Editing a minibinder against a Priestia XRE family regulator

A tryptophan marked the binding site on the target, an XRE family transcriptional regulator from Priestia. It belonged to a patch of aromatic and aliphatic side chains bordered by acidic residues. All structures and binding effects described here came from computation rather than measurement.

Target sequence: MLWQEKAKTKLGKFLHKYDIPQSELHKWTNKYVSQTMISRMCVEKEYTPTTDKVNAILKALRKYVDNDVTYEDFWM

Starting binder, 83 residues: NQQMNQIQQQFYRNLIRTYGLSIPQARRELPRLRRAHARARAAARGPAGRALVALLRRSIKITQYRIERRQELQRRARQRQQQ

A model of the two together, with the target as the first chain:
């Protein structure tokens, strides 16, 4: 069964607002962060990703969207 | 397929190229992107056409985000100077 919940985290709302599919973000990390893990980051407010996964997401967003995004924009 | 991969690669190169635009330059880029999006919507056929339309819409939204983000950072800097 597919998980069909609205984006609940800052990251999830950001991806939705700017039409960035989770599959594209997965590709932007060179597939280092799985789509399942990105989905968790988007919908689970209590999920705390490891530092390496967070850094990979930030590096991807800095490259393609906003060079000035920080950890605080999505995980505070 | 190969055509969709080439469209995606062009999209990514354009995102990187346009990041350095100033706010006025980015505002001038928006009508170019909106015209390209409208042409792609009118001509869209099959998965490759739908992919192009989606990528152009995303480029518009990211460009709008970049303008809004820089304006917000400028606003915060002005407020700090007034305190």
């Amino acid at each position: 069964m597919l998980w069909q919940e609205k984006a609940k985290t800052k990251l999830g709302k950001f991806l939705h607002k700017y039409d960035i599919p989770q599959s594209e973000l997965h590709k932007w990390t060179n597939k280092y962060v799985s789509q399942t893990m990105i989905s968790r980051m988007c919908v689970e407010k209590e999920y705390t990703p490891t530092t390496d996964k967070v850094n990979a997401i930030l590096k991807a967003l800095r490259k393609y969207v906003d060079n000035d995004v920080t950890y605080e924009d999505f995980w505070m | 397929n190969q055509q969709m991969n080439q469209i995606q690669q062009q999209f990514y190169r354009n995102l990187i190229r346009t990041y350095g635009l100033s706010i006025p330059q980015a505002r001038r880029e928006l009508p170019r992107l909106r015209r390209a999006h409208a042409r792609a919507r009118a001509a869209a056929r099959g998965p490759a056409g739908r992919a192009l339309v989606a990528l152009l819409r995303r480029s518009i939204k990211i460009t709008q985000y970049r303008i809004e983000r820089r304006q917000e950072l400028q606003r915060r800097a002005r407020q700090r100077q007034q305190q």

In the starting model, binder helix 1 laid Y12, L15 and I16 against target Y64, with Y12 also reaching the tryptophan, target W28. Binder helix 3 set I62 and Y65 against target V65, while its R57 and R69 paired with target aspartates. Each variant was made from, and compared with, the best design so far, called the incumbent.

1. Carrying Y to V at position 19, the binder was predicted to attach more firmly, and this variant became the incumbent. The helix 1 tyrosine had rested against target V65, D66 and N67, hydrogen bonding to D66 and the N67 backbone. Valine gave up the bonds but kept the packing, which suggested that a compact side chain fitted this loop more comfortably.

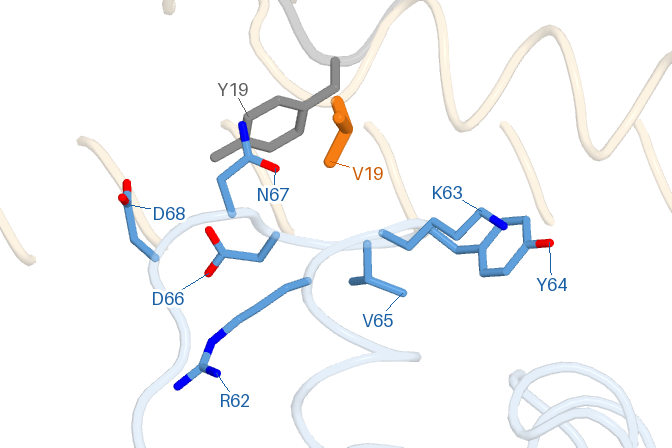
Y to V at binder position 19 is shown near target V65, D66 and N67, with the old side chain gray, the new one orange and target residues blue. Throughout, dashed lines are the polar contacts of just the one model drawn; the text follows the consensus of the predictions, so the two can differ.

2. Together, Q to E at position 8, R to E at position 66 and R to K at position 69 sharply decreased predicted affinity. No reliable bound arrangement emerged. On helix 3, binder R66 had hydrogen bonded to the backbone of target Y64 and V65, and binder R69 had paired with target D66 and D73. Adding negative charge opposite an acidic surface was a plausible cause, though no edit was isolated.

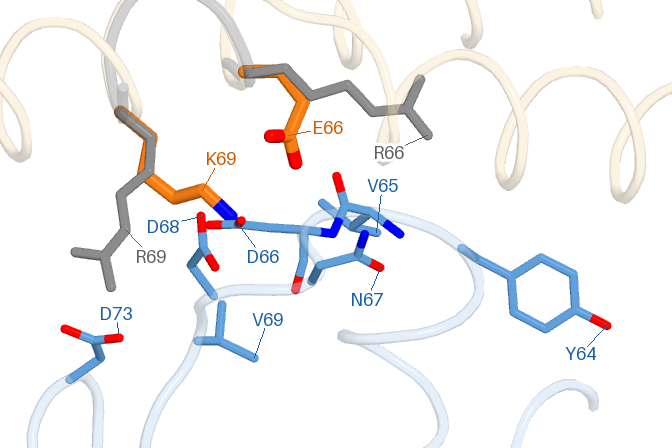
R to E at binder position 66 and R to K at position 69 are overlaid on the earlier pose near target Y64, V65, D66 and D73.

3. For F to R at position 11, the takeaway was that modelled binding deteriorated greatly. The helix 1 phenylalanine had only grazed target E24, and arginine found no lasting partner. Elsewhere, binder Y12 lost its hydrogen bond to target E24, and binder L15 and R66 lost contacts with target Y64. The edit appeared to unsettle the interface indirectly, despite a new salt bridge between binder K61 and target D19.

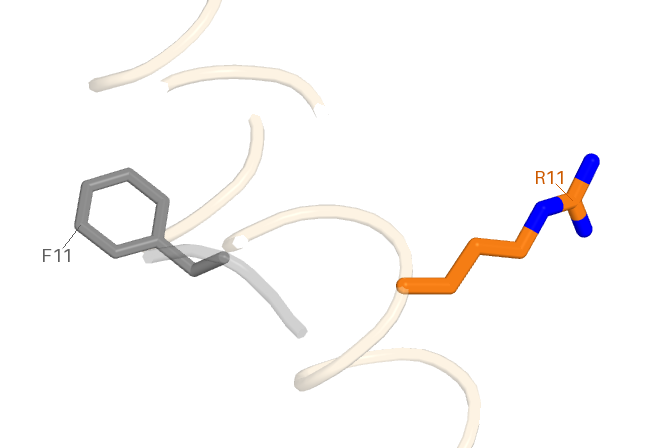
F to R at binder position 11 is shown with the old binder laid onto the new pose and no target residue close enough to draw.

4. Introducing I to L at position 7 and L to K at position 73 lowered predicted affinity. Position 7 made no steady contact either way, while position 73 traded packing against target D68 for a hydrogen bond to its backbone. Binder R66 and R69 gained contacts with that loop, but binder Y65 lost its hold on target D66. This mixed exchange did not clearly explain the decline.

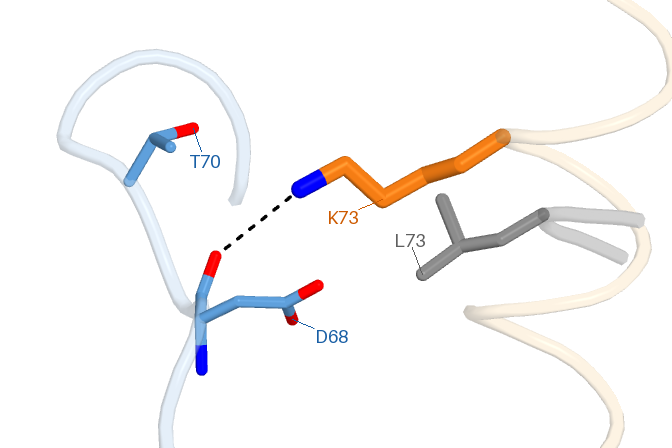
L to K at binder position 73 is shown beside target D68 and T70.

5. With Q to E at position 64 and Y to F at position 65, the binder was expected to hold more firmly, and both edits were kept. Binder E64 only brushed target Y18. Binder F65, lacking the hydroxyl that had bonded to target D66, stayed against target F14, Y18 and V65 and also reached F74. A nonpolar ring may have suited this hydrophobic patch, although the edits came together and binder V19 and R66 also gained contacts.

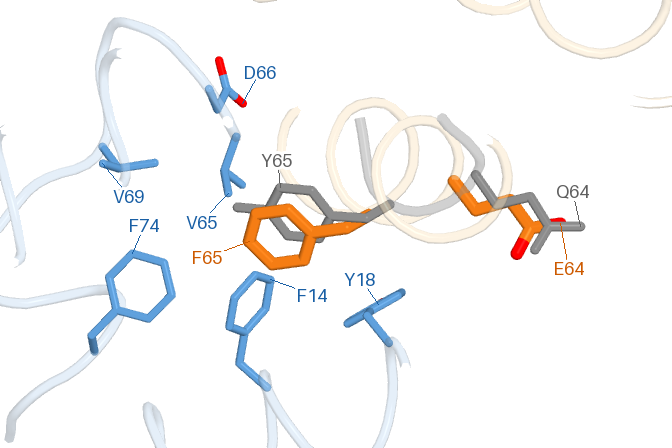
Q to E at binder position 64 and Y to F at position 65 are shown with target F14, Y18, V65 and F74.

6. The combination of Y to D at position 12, L to R at position 52 and E to L at position 68 greatly increased computed affinity and became the incumbent. Binder D12 still lay against target W28 and Y64 and gained a hydrogen bond to W28, whose ring NH is a natural donor to a carboxylate. Binder L15 now reached that tryptophan too.

Yet the aspartate sat near the like charge of target E24, binder position 68 lost its bonds to target K17 and Y18, and binder position 52 had no steady partner. The contacts explained so large a gain only in part.

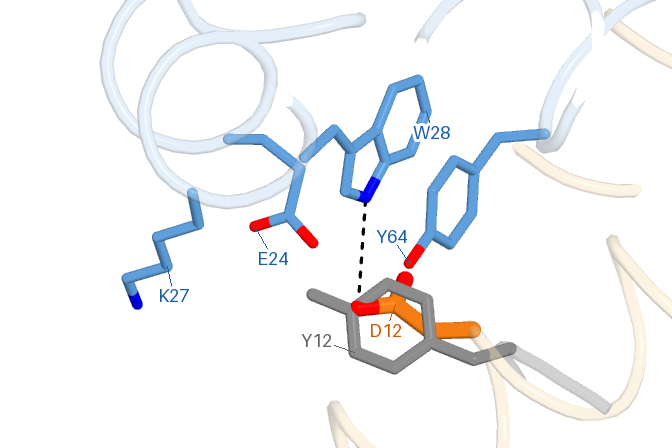
Y to D at binder position 12 is shown among target E24, K27, W28 and Y64.

7. For D to H at position 12, L to M at position 15 and R to F at position 58, predicted binding deteriorated severely. The binder could not be placed with confidence. Its D12 and L15 had covered target W28 and Y64, while its R58 had bonded to the backbone of target D19, which a phenylalanine side chain cannot do. Disturbing both contact helices at once may have been too much.

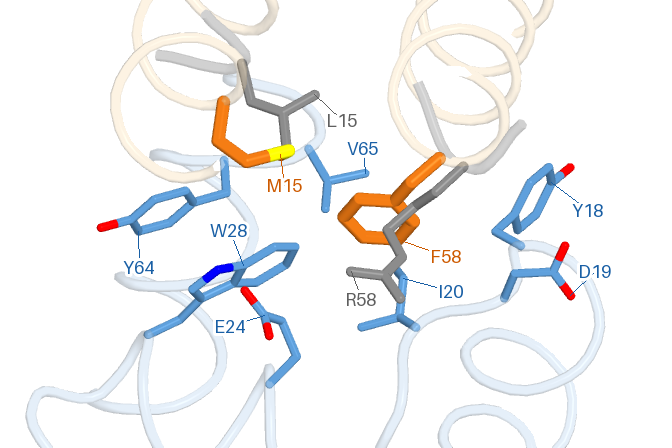
L to M at binder position 15 and R to F at position 58 are overlaid on the earlier pose near target D19, W28 and Y64.

8. Introducing I to L at position 16, K to R at position 61 and R to D at position 70 lowered expected affinity steeply. No dependable complex was found. Binder I16 had touched target K63 and Y64, and binder K61 and R70 had formed salt bridges with target D19 and D66, respectively. The charge reversal at position 70 was the natural suspect, but the conservative edits could also have contributed.

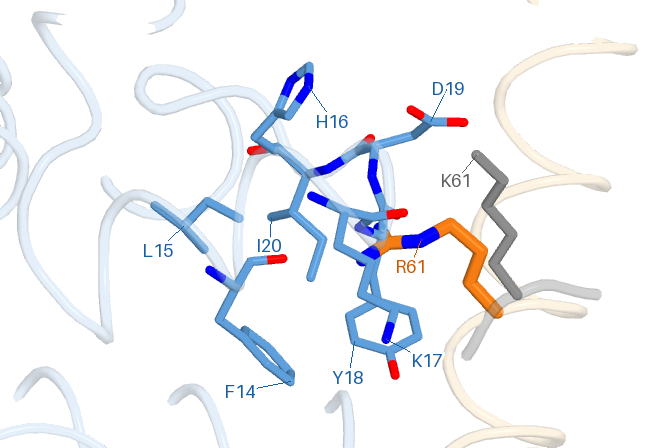
K to R at binder position 61 is overlaid on the earlier pose near target Y18 and D19.

9. Carrying R to K at position 57 and K to D at position 61, the binder was predicted to attach far less firmly. Its placement became uncertain. Both original helix 3 residues had paired with target D19. Lysine preserved the charge at position 57, but aspartate at position 61 would have faced another acid, making repulsion a likely contributor.

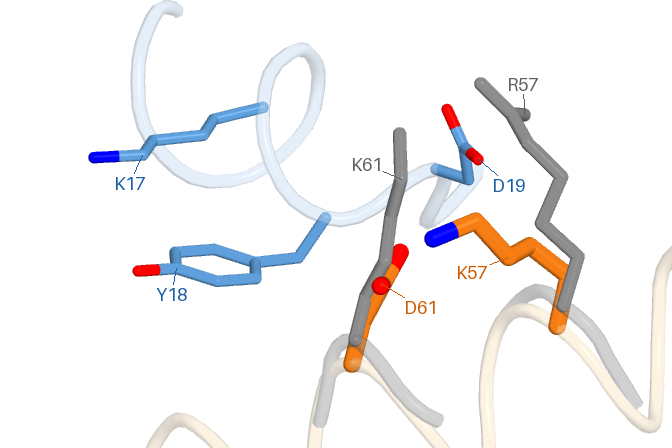
R to K at binder position 57 and K to D at position 61 are overlaid on the earlier pose near target K17, Y18 and D19.

10. Together, Q to H at position 8, I to L at position 23 and L to K at position 73 increased modelled affinity, giving a new incumbent. Binder position 8 lost hydrogen bonds to target E24 and K27, and binder position 23, on helix 2, stayed out of contact. Binder K73 formed a salt bridge with target D68. That pairing may have helped, but the same edit had appeared in the weaker variant 4, so its value remained uncertain.

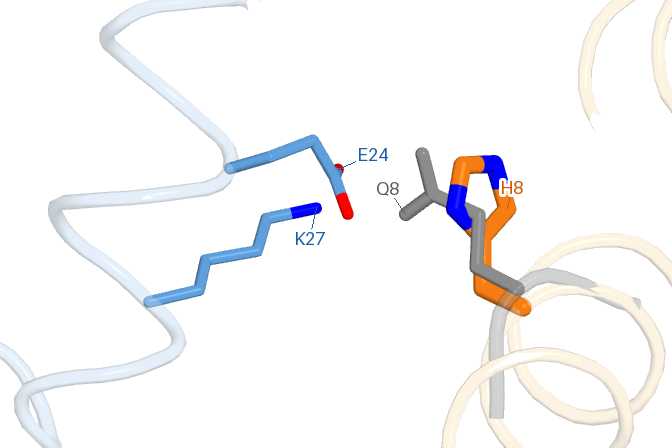
Q to H at binder position 8 is shown beside target E24 and K27.

11. For F to A at position 11, predicted binding held about steady, and the incumbent stayed. Neither side chain engaged the target consistently. The ring thus seemed dispensable here, suggesting that variant 3 had suffered more from gaining arginine than from losing phenylalanine.

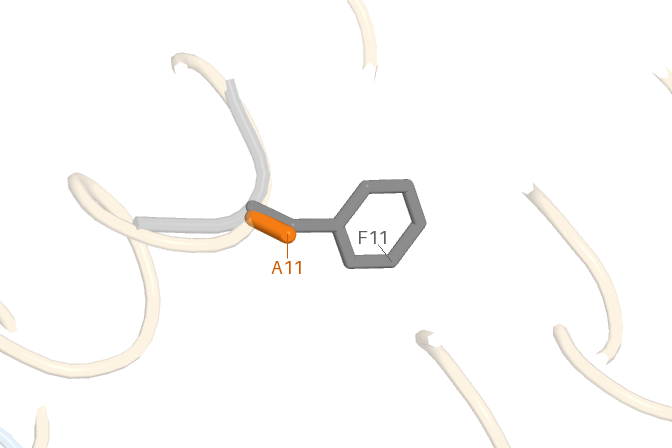
F to A at binder position 11 is shown with no target residue close enough to draw.

12. Introducing D to I at position 12, K to A at position 61 and K to N at position 73 left computed affinity roughly unchanged, and none was kept. Binder I12 lay against target W28 and Y64, binder A61 still touched target Y18, and binder N73 only skimmed target D68. Removing the like-charge pairing with target E24, along with new contacts from binder H8 and F11, may have offset the lost bonds.

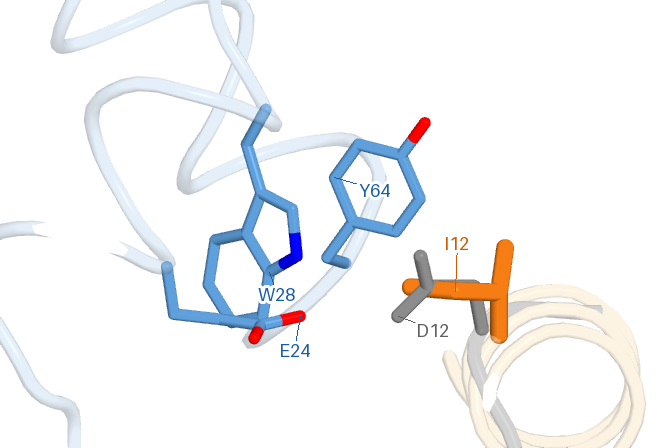
D to I at binder position 12 is shown among target E24, W28 and Y64.

13. With K to I at position 73, the binder was expected to attach about as firmly, so lysine stayed. Isoleucine replaced the salt bridge to target D68 with simple packing. This single edit suggested that the bridge added little over a nonpolar contact, as is common when water competes for charged groups.

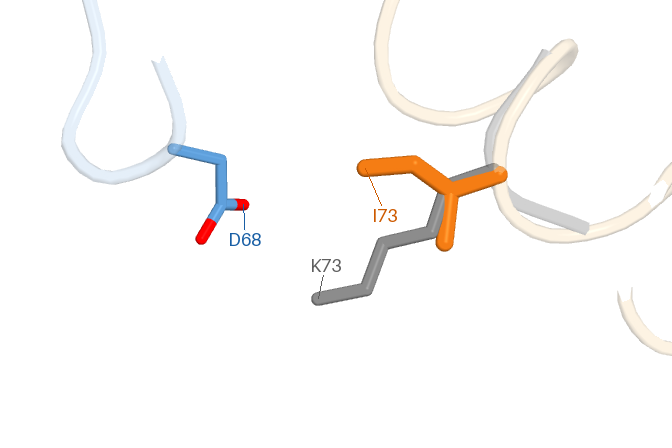
K to I at binder position 73 is shown beside target D68.

14. The pairing of R to E at position 58 and K to Y at position 61 greatly decreased predicted affinity. It yielded no trustworthy binding geometry. Binder R58 had lain along target D19 and P21 and formed a salt bridge with target E24, while binder K61 had rested on target Y18 and D19. Exchanging two positive residues for an acid and a bulky ring probably mismatched this acidic edge.

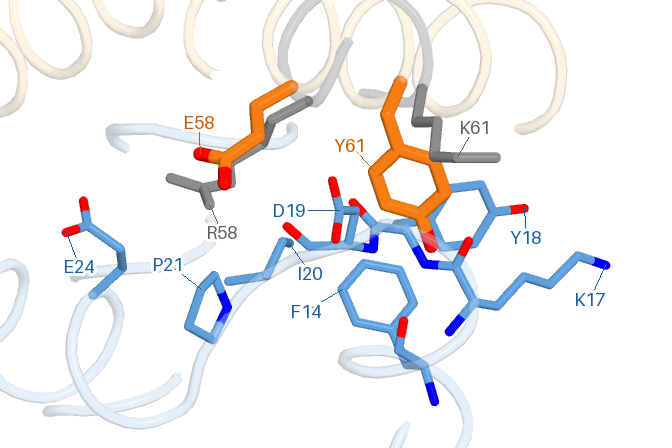
R to E at binder position 58 and K to Y at position 61 are overlaid on the earlier pose near target Y18, D19, P21 and E24.

15. For I to W at position 16, V to I at position 19 and I to Q at position 62, the takeaway was much poorer modelled binding. The variant settled into no convincing position. Binder I16 had fitted against target K63 and Y64, binder V19 against target D66, and binder I62 against target I20 and V65. Extra bulk on helix 1, or a polar amide facing hydrophobic residues, could have spoiled the fit.

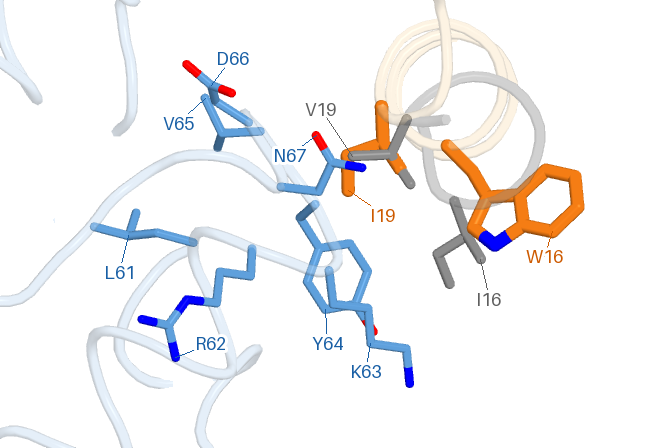
I to W at binder position 16 and V to I at position 19 are shown near target K63, Y64 and D66.

16. Introducing D to Y at position 12 and L to G at position 15 lowered predicted affinity by a wide margin. The restored tyrosine regained its hydrogen bond to target E24, but glycine lost the leucine's packing against target W28 and Y64. Glycine also tends to destabilize helices. Both effects plausibly mattered, though the variant also undid an edit from variant 6, so the blame could not be divided.

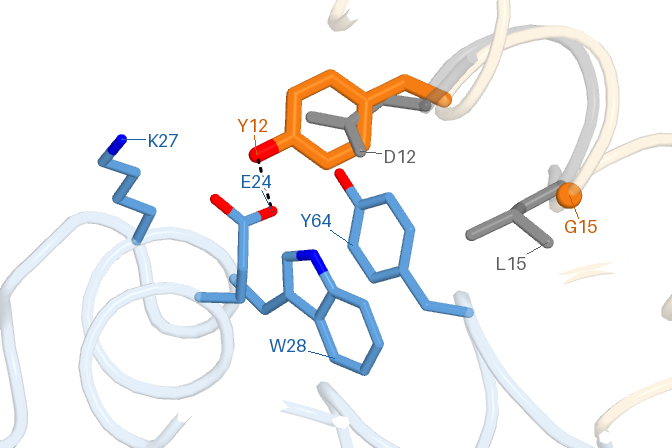
D to Y at binder position 12 and L to G at position 15 are shown with target E24, W28 and Y64.

17. Carrying V to P at position 19 and R to E at position 57, the binder was predicted to hold much less firmly. Proline still touched target D66 and added contacts with target K63 and N67, whereas binder E57 lost the salt bridge to target D19. Charge reversal, helix strain from proline, or both could have been responsible.

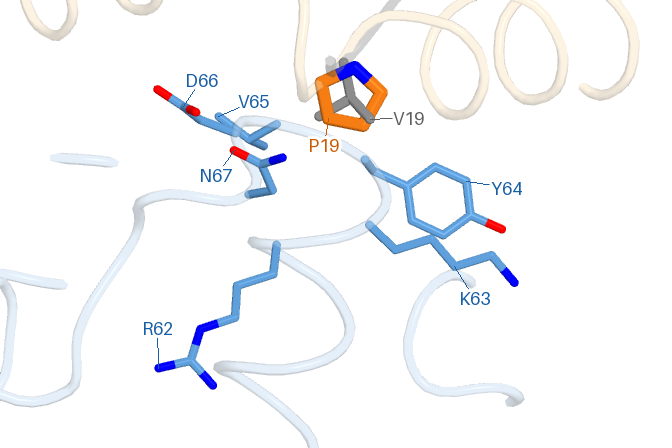
V to P at binder position 19 is shown near target K63, D66 and N67.

18. On its own, R to K at position 69 left predicted affinity about the same, and the incumbent stayed. Lysine kept the salt bridge to target D73, lost the bond to the target D68 backbone and leaned on target D66. This tolerance pointed toward the glutamates as the likelier trouble in variant 2, although the surrounding sequence had since changed.

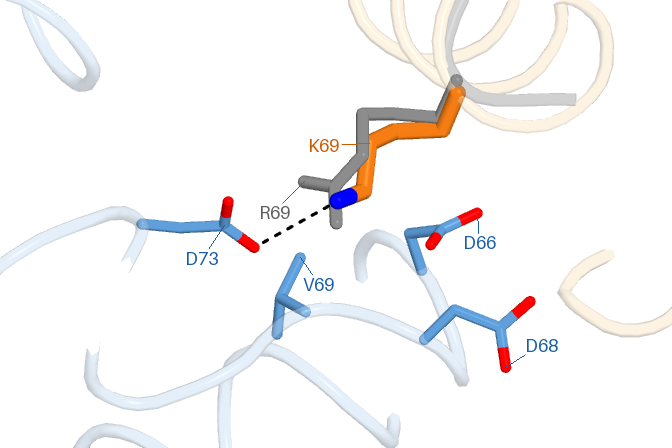
R to K at binder position 69 is shown with target D66, D68 and D73.

The best design overall was variant 10, which also carried the edits of variants 1, 5 and 6. It was predicted to bind far better than the start, with a confidently modelled interface.

Final binder: NQQMNQIHQQFDRNLIRTVGLSLPQARRELPRLRRAHARARAAARGPAGRARVALLRRSIKITEFRILRRQEKQRRARQRQQQ

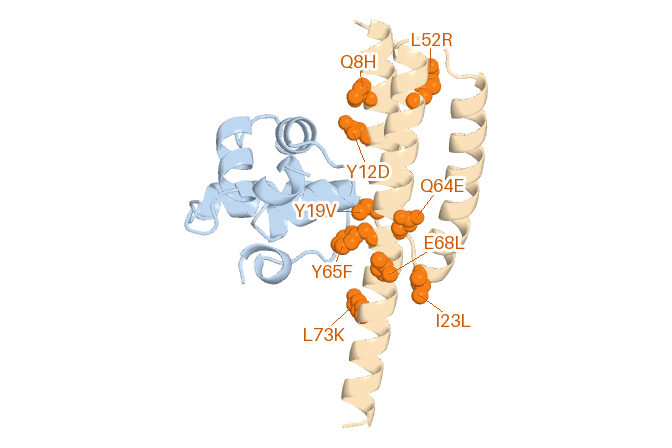
The whole final complex is shown with the target pale blue, the binder pale orange and side chains that differ from the start as orange spheres.

The predictions favored a hydrophobic center built from two binder helices. On helix 1, L15 and I16 covered the region around target W28 and Y64, and a compact valine suited binder position 19. Binder position 12 packed there as aspartate or, alongside other edits, isoleucine. On helix 3, I62 and F65 met the patch formed by target F14, Y18, I20 and V65.

Around that center, the predictions favored positive side chains: binder R57 and R58 toward target D19 and E24, and binder R66, R69 and R70 toward the target stretch from Y64 to D73. Lysine served about equally at binder position 69, and position 73 did not need a charge. The models disfavored arginine at binder position 11. They also disfavored variants with acids at binder positions 57, 58, 61, 66 or 70, glycine at 15, tryptophan at 16 or glutamine at 62, although each of those was tested only together with other edits.